Mutations in a nanobody against EutL

The target was the circularly permuted BMC domain of EutL, a bacterial microcompartment shell protein from Clostridium perfringens.

Target sequence: GFVSANEDDSICYYAQCVSRTGSYLSKTAGIREGEALAYLVAPPLEAMYALDAALKAADVEMCEFFAPPTETNFAGALLTGSQSACKAACDAFAEAVQSVASNPLGF

Starting nanobody (VHH), numbered sequentially along the chain: QVQLQESGGGLVQPGGSLRLSCAASGFTSSTIWESWVRQAPGEGREWVSSIRVEDGGTYYADSVKGRFTIARDNVKNTLYLLMDSLKSDDTAVYYCARLAKTRKGKLRFYWGQGTQVTVSS

The predicted pose of the binder on its target:
Amino acid sequence: GFVSANEDDSICYYAQCVSRTGSYLSKTAGIREGEALAYLVAPPLEAMYALDAALKAADVEMCEFFAPPTETNFAGALLTGSQSACKAACDAFAEAVQSVASNPLGF
Amino acid sequence: QVQLQESGGGLVQPGGSLRLSCAASGFTSSTIWESWVRQAPGEGREWVSSIRVEDGGTYYADSVKGRFTIARDNVKNTLYLLMDSLKSDDTAVYYCARLAKTRKGKLRFYWGQGTQVTVSS
Repeated sequence: GFVSANEDDSICYYAQCVSRTGSYLSKTAGIREGEALAYLVAPPLEAMYALDAALKAADVEMCEFFAPPTETNFAGALLTGSQSACKAACDAFAEAVQSVASNPLGF
Repeated sequence: QVQLQESGGGLVQPGGSLRLSCAASGFTSSTIWESWVRQAPGEGREWVSSIRVEDGGTYYADSVKGRFTIARDNVKNTLYLLMDSLKSDDTAVYYCARLAKTRKGKLRFYWGQGTQVTVSS
């Protein structure tokens, strides 16, 4: 589920490594069943910074990019690669969101 | 080398208008998503607007809806931000950013160097 990155819950994110996708998620992502995914979501600014970190940290490919609907204020992506690459991408994404949330002036 | 360079900033009175441009050079493949982000003095960065290149979908922060328009010229590979009804709160350095493929086909974010917009009476 979504995780809060700061005390007032104004910045929340989702970073889930799915080590073996089932039929629904693999079809949604356009990959083969059983392949791994990193499912990453955060507010638009945090997502831009954190997706960049994830793409640099691991050998992953983007399956899908989420632009925010006008009312939700979230962006994100589905990335695919090996199970370990997807785990590394998720870890880098979460760390980057938390870093921006805890030190916004240093961003 | 891949570069993004913003231009069009300046000093303008409240209620005025400006058009920002973001010129791109060194890109060899398609752009997926482009954004404007701003940073006011002494504050963190704030997302302003994005465009999804595939379908032309546009997205705006609540603080700028109805006043700002994001647009893209695909031929010139240039991103624009048309700013109307400017307020003092809009004073900031404006950065463009894009998600695009490298020569090797990997997706990466790129950031520009910024252009100053000052709204002052």

All structures and binding outcomes here were computed, not measured.

Step 1. Ser35Tyr, in CDR1, was predicted to be deleterious relative to the starting nanobody, which remained the template. Serine rested against the target's Met48, and tyrosine also reached Phe65 and Pro68. However, the binder's Val37 lost the target's Met48, and its Trp47 lost the target's Leu45. The large ring probably unsettled nearby hydrophobic packing, at a cost that new hydrogen bonds elsewhere did not repay.

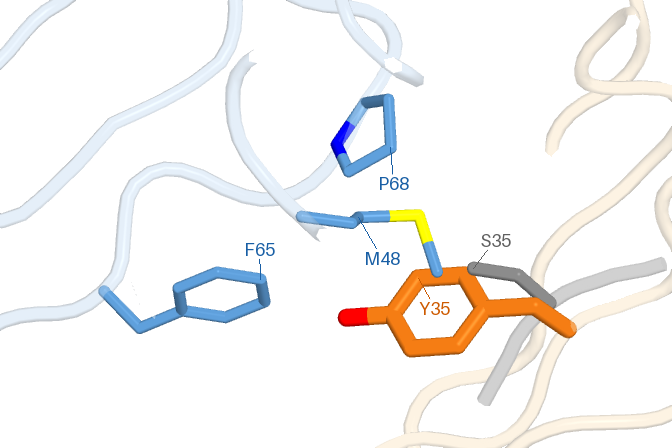
Ser35Tyr, with the old side chain in gray, the new one in orange, and target residues Met48, Phe65 and Pro68 in blue. In every panel, a dashed line is a polar contact in that particular model; the description keeps to bonds found in a majority of the models.

Step 2. Trp33Tyr in CDR1 and Arg52Asp in CDR2 were together predicted to be deleterious. Position 33 kept the target's Phe65 but traded Met48 for Ala67 and Pro68. The binder's Arg52 had only grazed the target's Phe65 and Ala67, and aspartate made no lasting contact. This step alone could not assign the cost to either mutation, and the pair was dropped.

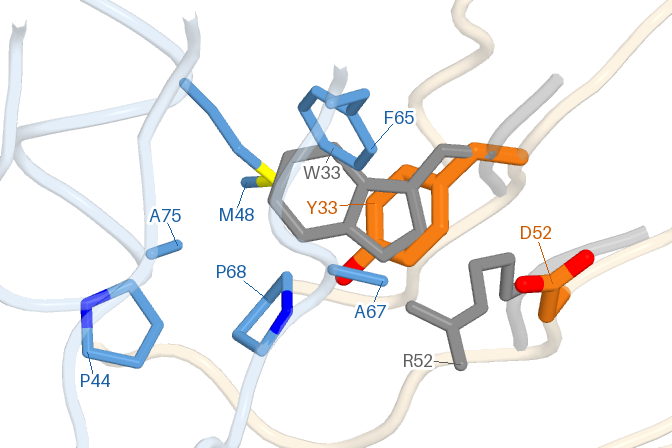
Trp33Tyr and Arg52Asp, shown with the target's Met48, Phe65, Ala67 and Pro68.

Step 3. Combining Trp33Ile with Tyr59Ile, in CDR2, was predicted to be strongly deleterious. Ile33 exchanged the target's Met48 for Ala67, while position 59 shifted from the target's Ala67 and Pro68 to Pro68, Pro69 and Thr70. The binder's Asp62 also came close to the like-charged target Glu71. Both the loss of broad aromatic surfaces and this repulsion may have contributed. The template stayed unchanged.

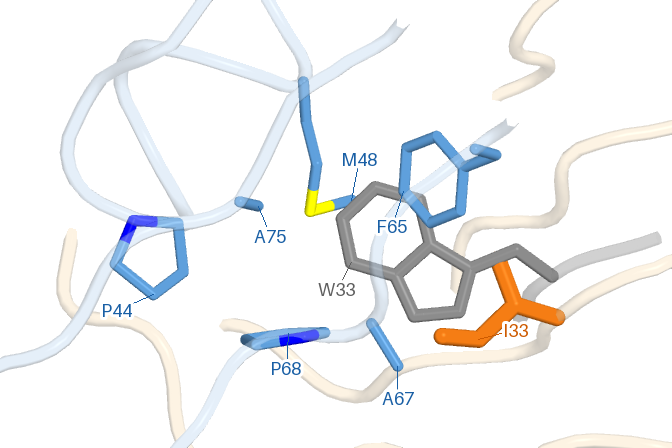
Trp33Ile, with the target's Met48, Phe65 and Ala67 among the residues drawn.

Step 4. The CDR3 mutation Lys106Arg was predicted to be neutral and was not kept. Lysine formed salt bridges with the target's Asp59 and Glu61. Arginine retained the Asp59 bridge and replaced the other with hydrogen bonds to the target backbone at Leu55 and Ala58. Either positive side chain appeared to suit this acidic patch.

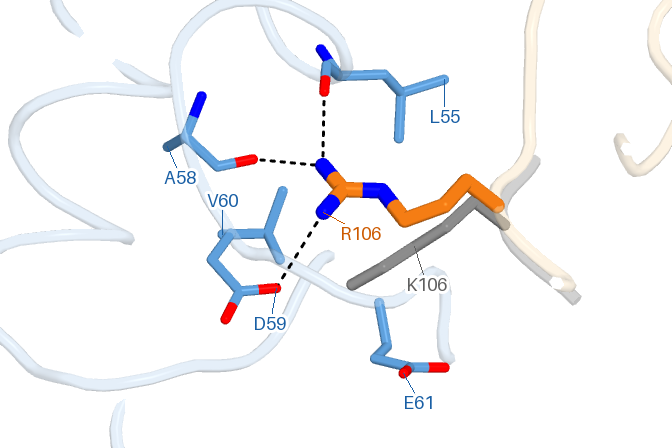
Lys106Arg beside target residues Leu55, Ala58, Asp59 and Glu61.

Step 5. Phe109His, also in CDR3, was predicted to be strongly deleterious and was discarded. Phenylalanine lay against Met48, Leu51 and Asp52 of a target helix, with its backbone hydrogen-bonded to that aspartate. The histidine variant could not be placed reliably on the target, so its contacts were uncertain. A smaller, more polar ring plausibly made a poor cover for this largely hydrophobic surface.

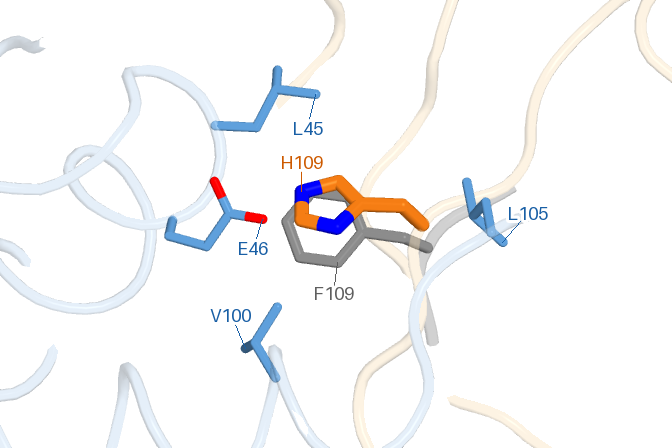
Phe109His, with the old binder laid onto the new pose and target residues Leu45, Glu46, Val100 and Leu105 drawn.

Step 6. For Tyr59Leu, the predicted effect was deleterious, so tyrosine stayed. Its ring had covered Ala67 and Pro68 in a target loop, whereas leucine touched Asn73. The binder's Val37 and Arg45 also lost the target's Leu45, despite new hydrogen bonds elsewhere. Aromatic rings often stack well against proline, which may explain the preference for tyrosine in this template.

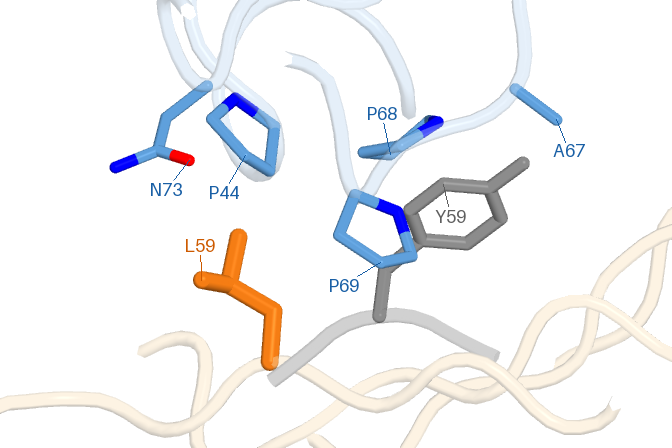
Tyr59Leu near the target's Ala67, Pro68, Pro69 and Asn73.

Step 7. On its own, Trp33Tyr was predicted to be beneficial, and it entered the template. Tryptophan had touched the target's Met48 and Phe65, while tyrosine kept only Phe65, so the contacts did not explain the gain. The smaller aromatic ring may simply have fitted more easily. By comparison, the added Arg52Asp accounted for the setback in step 2.

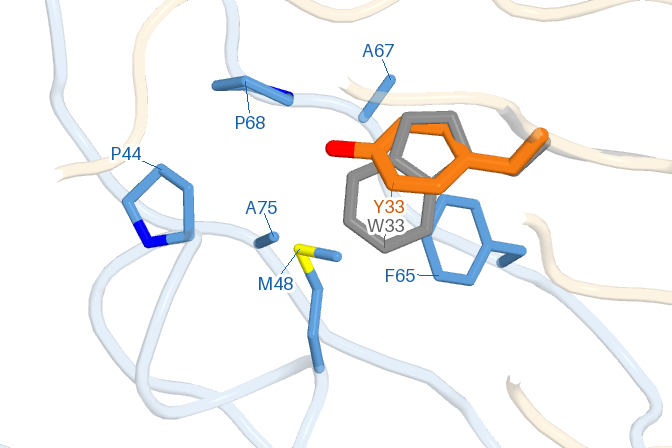
Trp33Tyr amid target residues including Met48, Phe65, Ala67 and Pro68.

Step 8. Tyr59Leu paired with Leu107Met, in CDR3, was predicted to be neutral, and neither was retained. Leu59 left the target's Ala67 but held Pro68 and reached Pro69 and Asn73. Methionine at 107 met the target's Met62, as leucine had. Keeping the proline contact may have softened the penalty seen in step 6, although both the template and the accompanying mutation differed.

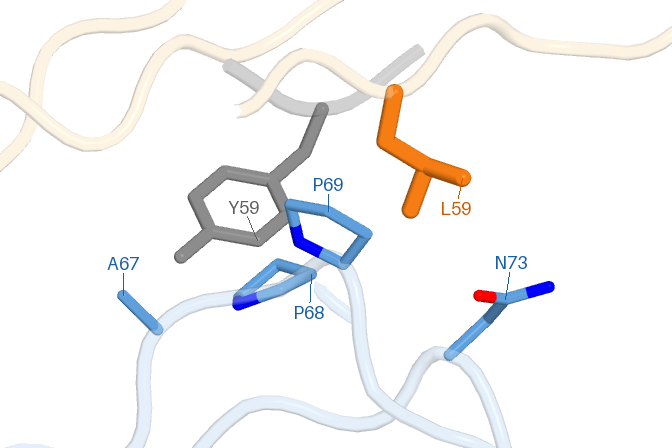
Tyr59Leu alongside target residues Ala67, Pro68, Pro69 and Asn73.

Step 9. Glu54Arg, in CDR2, was predicted to be beneficial and joined Tyr33 in the template. Glutamate had no stable partner on the target, whereas arginine formed a salt bridge with Glu64 on a target strand. The binder's Ile32 and Arg52 also settled against the target's Phe65 and Ala67, respectively. Reversing the charge probably turned an idle position into a source of attraction.

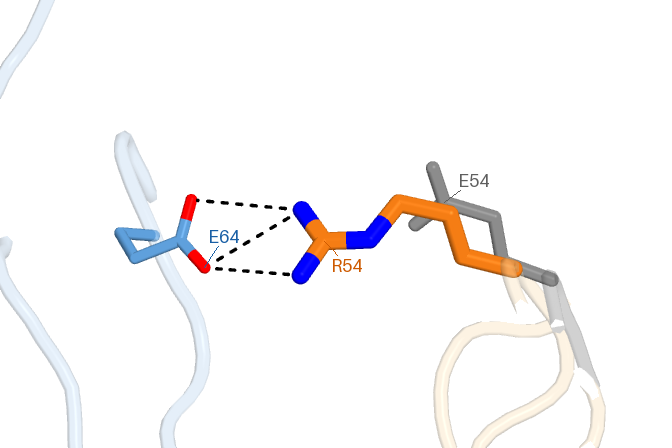
Glu54Arg and the target's Glu64.

Step 10. In the updated template, Lys106Arg was again predicted to be neutral. Here lysine had no persistent target contact, while arginine hydrogen-bonded to the target backbone at Leu55, Ala58 and Val60. Such bonds can bring little net gain because they replace bonds to water, which may have happened here. Lysine was kept.

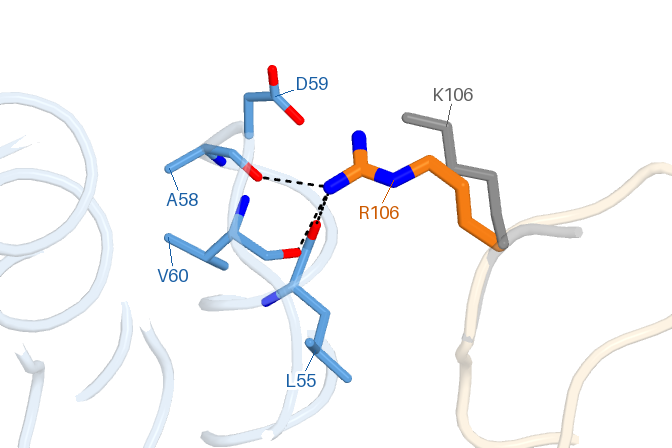
Lys106Arg with the target's Leu55, Ala58, Asp59 and Val60.

Step 11. Arg52Asp alone was predicted to be deleterious and was set aside. Both side chains touched the target's Ala67, so the contact changes lay elsewhere. The binder's Ile32 lost the target's Phe65, and its Leu107 lost the target's Leu55. This lost packing may have outweighed the polar contacts gained by the binder's Arg54 and Lys106.

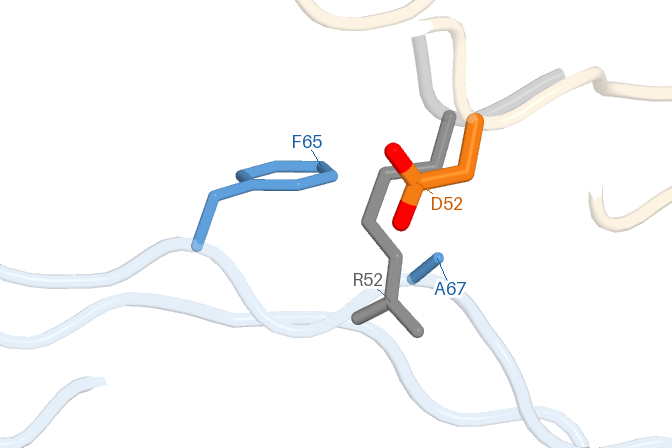
Arg52Asp next to target residues Phe65 and Ala67.

Step 12. The prediction for Leu107Trp was neutral, leaving the template as it was. Tryptophan covered the same target residues as leucine, Leu55 and Met62. Meanwhile, the binder's Lys106 gained a salt bridge to the target's Glu61, and its Arg54 lost the one to the target's Glu64. Gains and losses seemed to cancel.

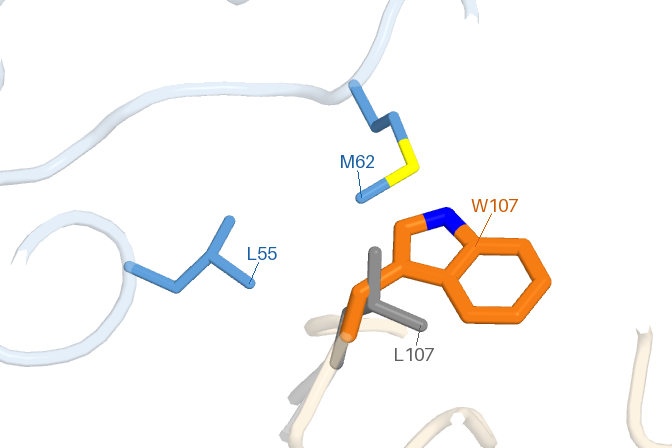
Leu107Trp beside the target's Leu55 and Met62.

Step 13. Together, Arg52Asp and Leu107Trp were predicted to be slightly beneficial, and both were carried forward. Binder position 52 still touched the target's Ala67, while position 107 kept the target's Met62 but left Leu55. The binder's Arg54 gained a hydrogen bond to the backbone of target Phe65, and its Lys106 bridged to target Glu61. These gains had also appeared in step 11, but now the binder kept its Ile32 packing, as well as the Arg54 bridge lost in step 12. That may be why the pair did better than either mutation alone.

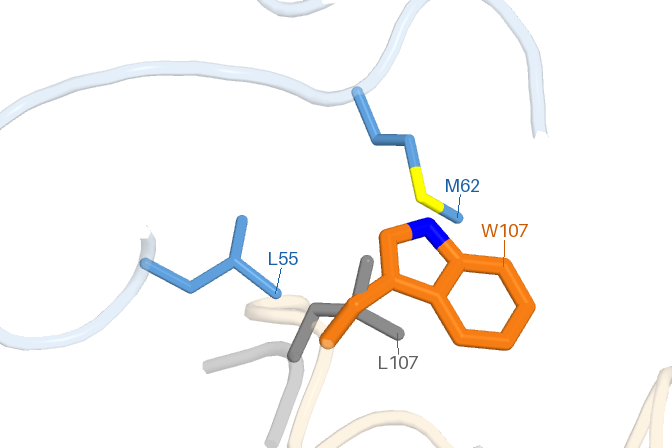
Leu107Trp from the paired mutations, with target residues Leu55 and Met62.

Step 14. Ile32Asn, in CDR1, was predicted to be deleterious and was not adopted. Isoleucine leaned on the target's Phe65, whereas asparagine found no regular partner. The binder's Phe109 picked up a contact with that same target ring, but this apparently did not make up for the missing hydrophobic side chain at 32.

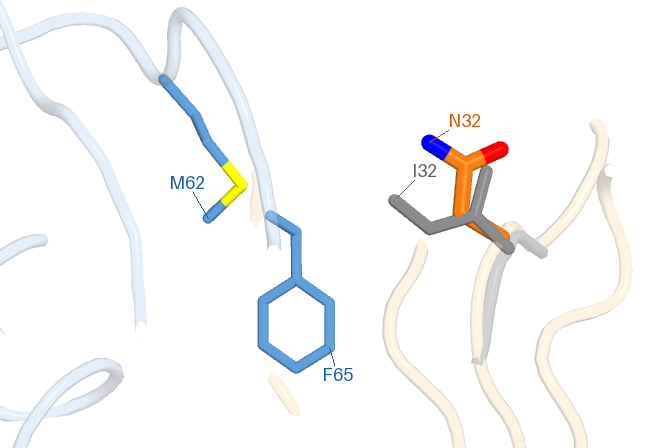
Ile32Asn shown with the target's Met62 and Phe65.

Step 15. Tyr59Met with Leu99Asp, in CDR3, was predicted to be strongly deleterious, and the template stood. Tyr59 had spanned the target loop from Ala67 to Thr70, and Leu99 had rested on the target's Met62 and Phe65. No dependable model of the new complex emerged. Placing a charge against those hydrophobic residues was a likely cause, but neither mutation was tested alone.

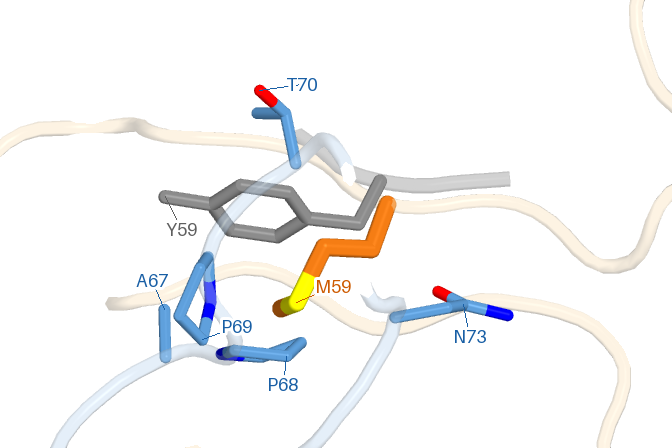
Tyr59Met with target residues Ala67, Pro68, Pro69, Thr70 and Asn73.

Step 16. Tyr33Leu and Phe109Met were jointly predicted to be slightly deleterious and were not kept. Leu33 held the target's Phe65 but lost Ala67 and Pro68, which tyrosine reached in this template. Met109 preserved contacts with the target's Met48 and Asp52, including the hydrogen bond, but lost Leu51. The cost could not be split between them, though staying hydrophobic perhaps kept it small.

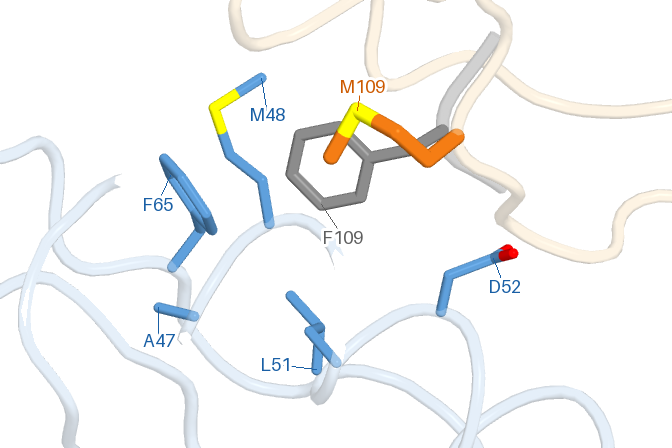
Phe109Met among target residues including Met48, Leu51 and Asp52.

The best design overall came from step 13 and carried Trp33Tyr, Arg52Asp, Glu54Arg and Leu107Trp. Relative to the start, this set was predicted to be strongly beneficial, and its interface was modelled with confidence.

Final sequence: QVQLQESGGGLVQPGGSLRLSCAASGFTSSTIYESWVRQAPGEGREWVSSIDVRDGGTYYADSVKGRFTIARDNVKNTLYLLMDSLKSDDTAVYYCARLAKTRKGKWRFYWGQGTQVTVSS

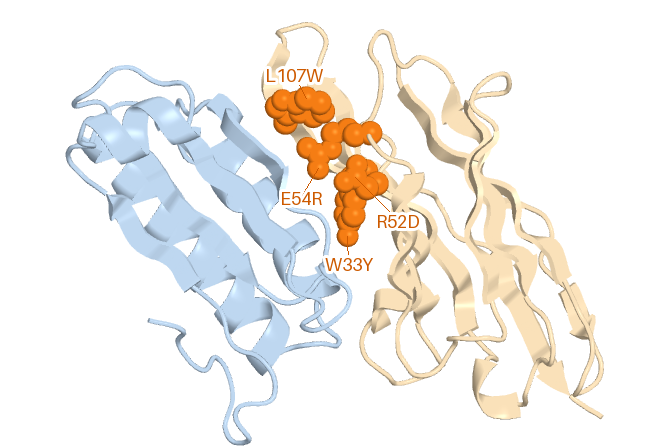
The whole final complex, with the target in pale blue, the binder in pale orange and the side chains that differ from the start as orange spheres.

Against EutL, the predictions favored broad hydrophobic coverage. The binder's Phe109 lay on the target helix at Met48 and Leu51, supported by a small Ser35, while framework residues Val37, Arg45, Trp47 and Trp111 covered the target's Leu45 and Met48. The binder's Ile32, Tyr33 and Leu99 surrounded the target's Phe65, with tyrosine preferred over tryptophan at 33, and its Tyr59 followed the target's proline-containing loop. Binder position 107 accommodated several hydrophobic side chains against the target's Met62.

Around this core, the predictions favored positive charges facing the target's acids: Arg54 opposite Glu64, and lysine or arginine at 106 near Asp59 and Glu61. Aspartate at binder position 52 was favored only alongside Trp107, and only slightly. The predictions argued against a bulky ring at 35, polar replacements at 32 or 109, giving up the aromatic rings at 33 and 59 together and, less certainly, a charge at 99.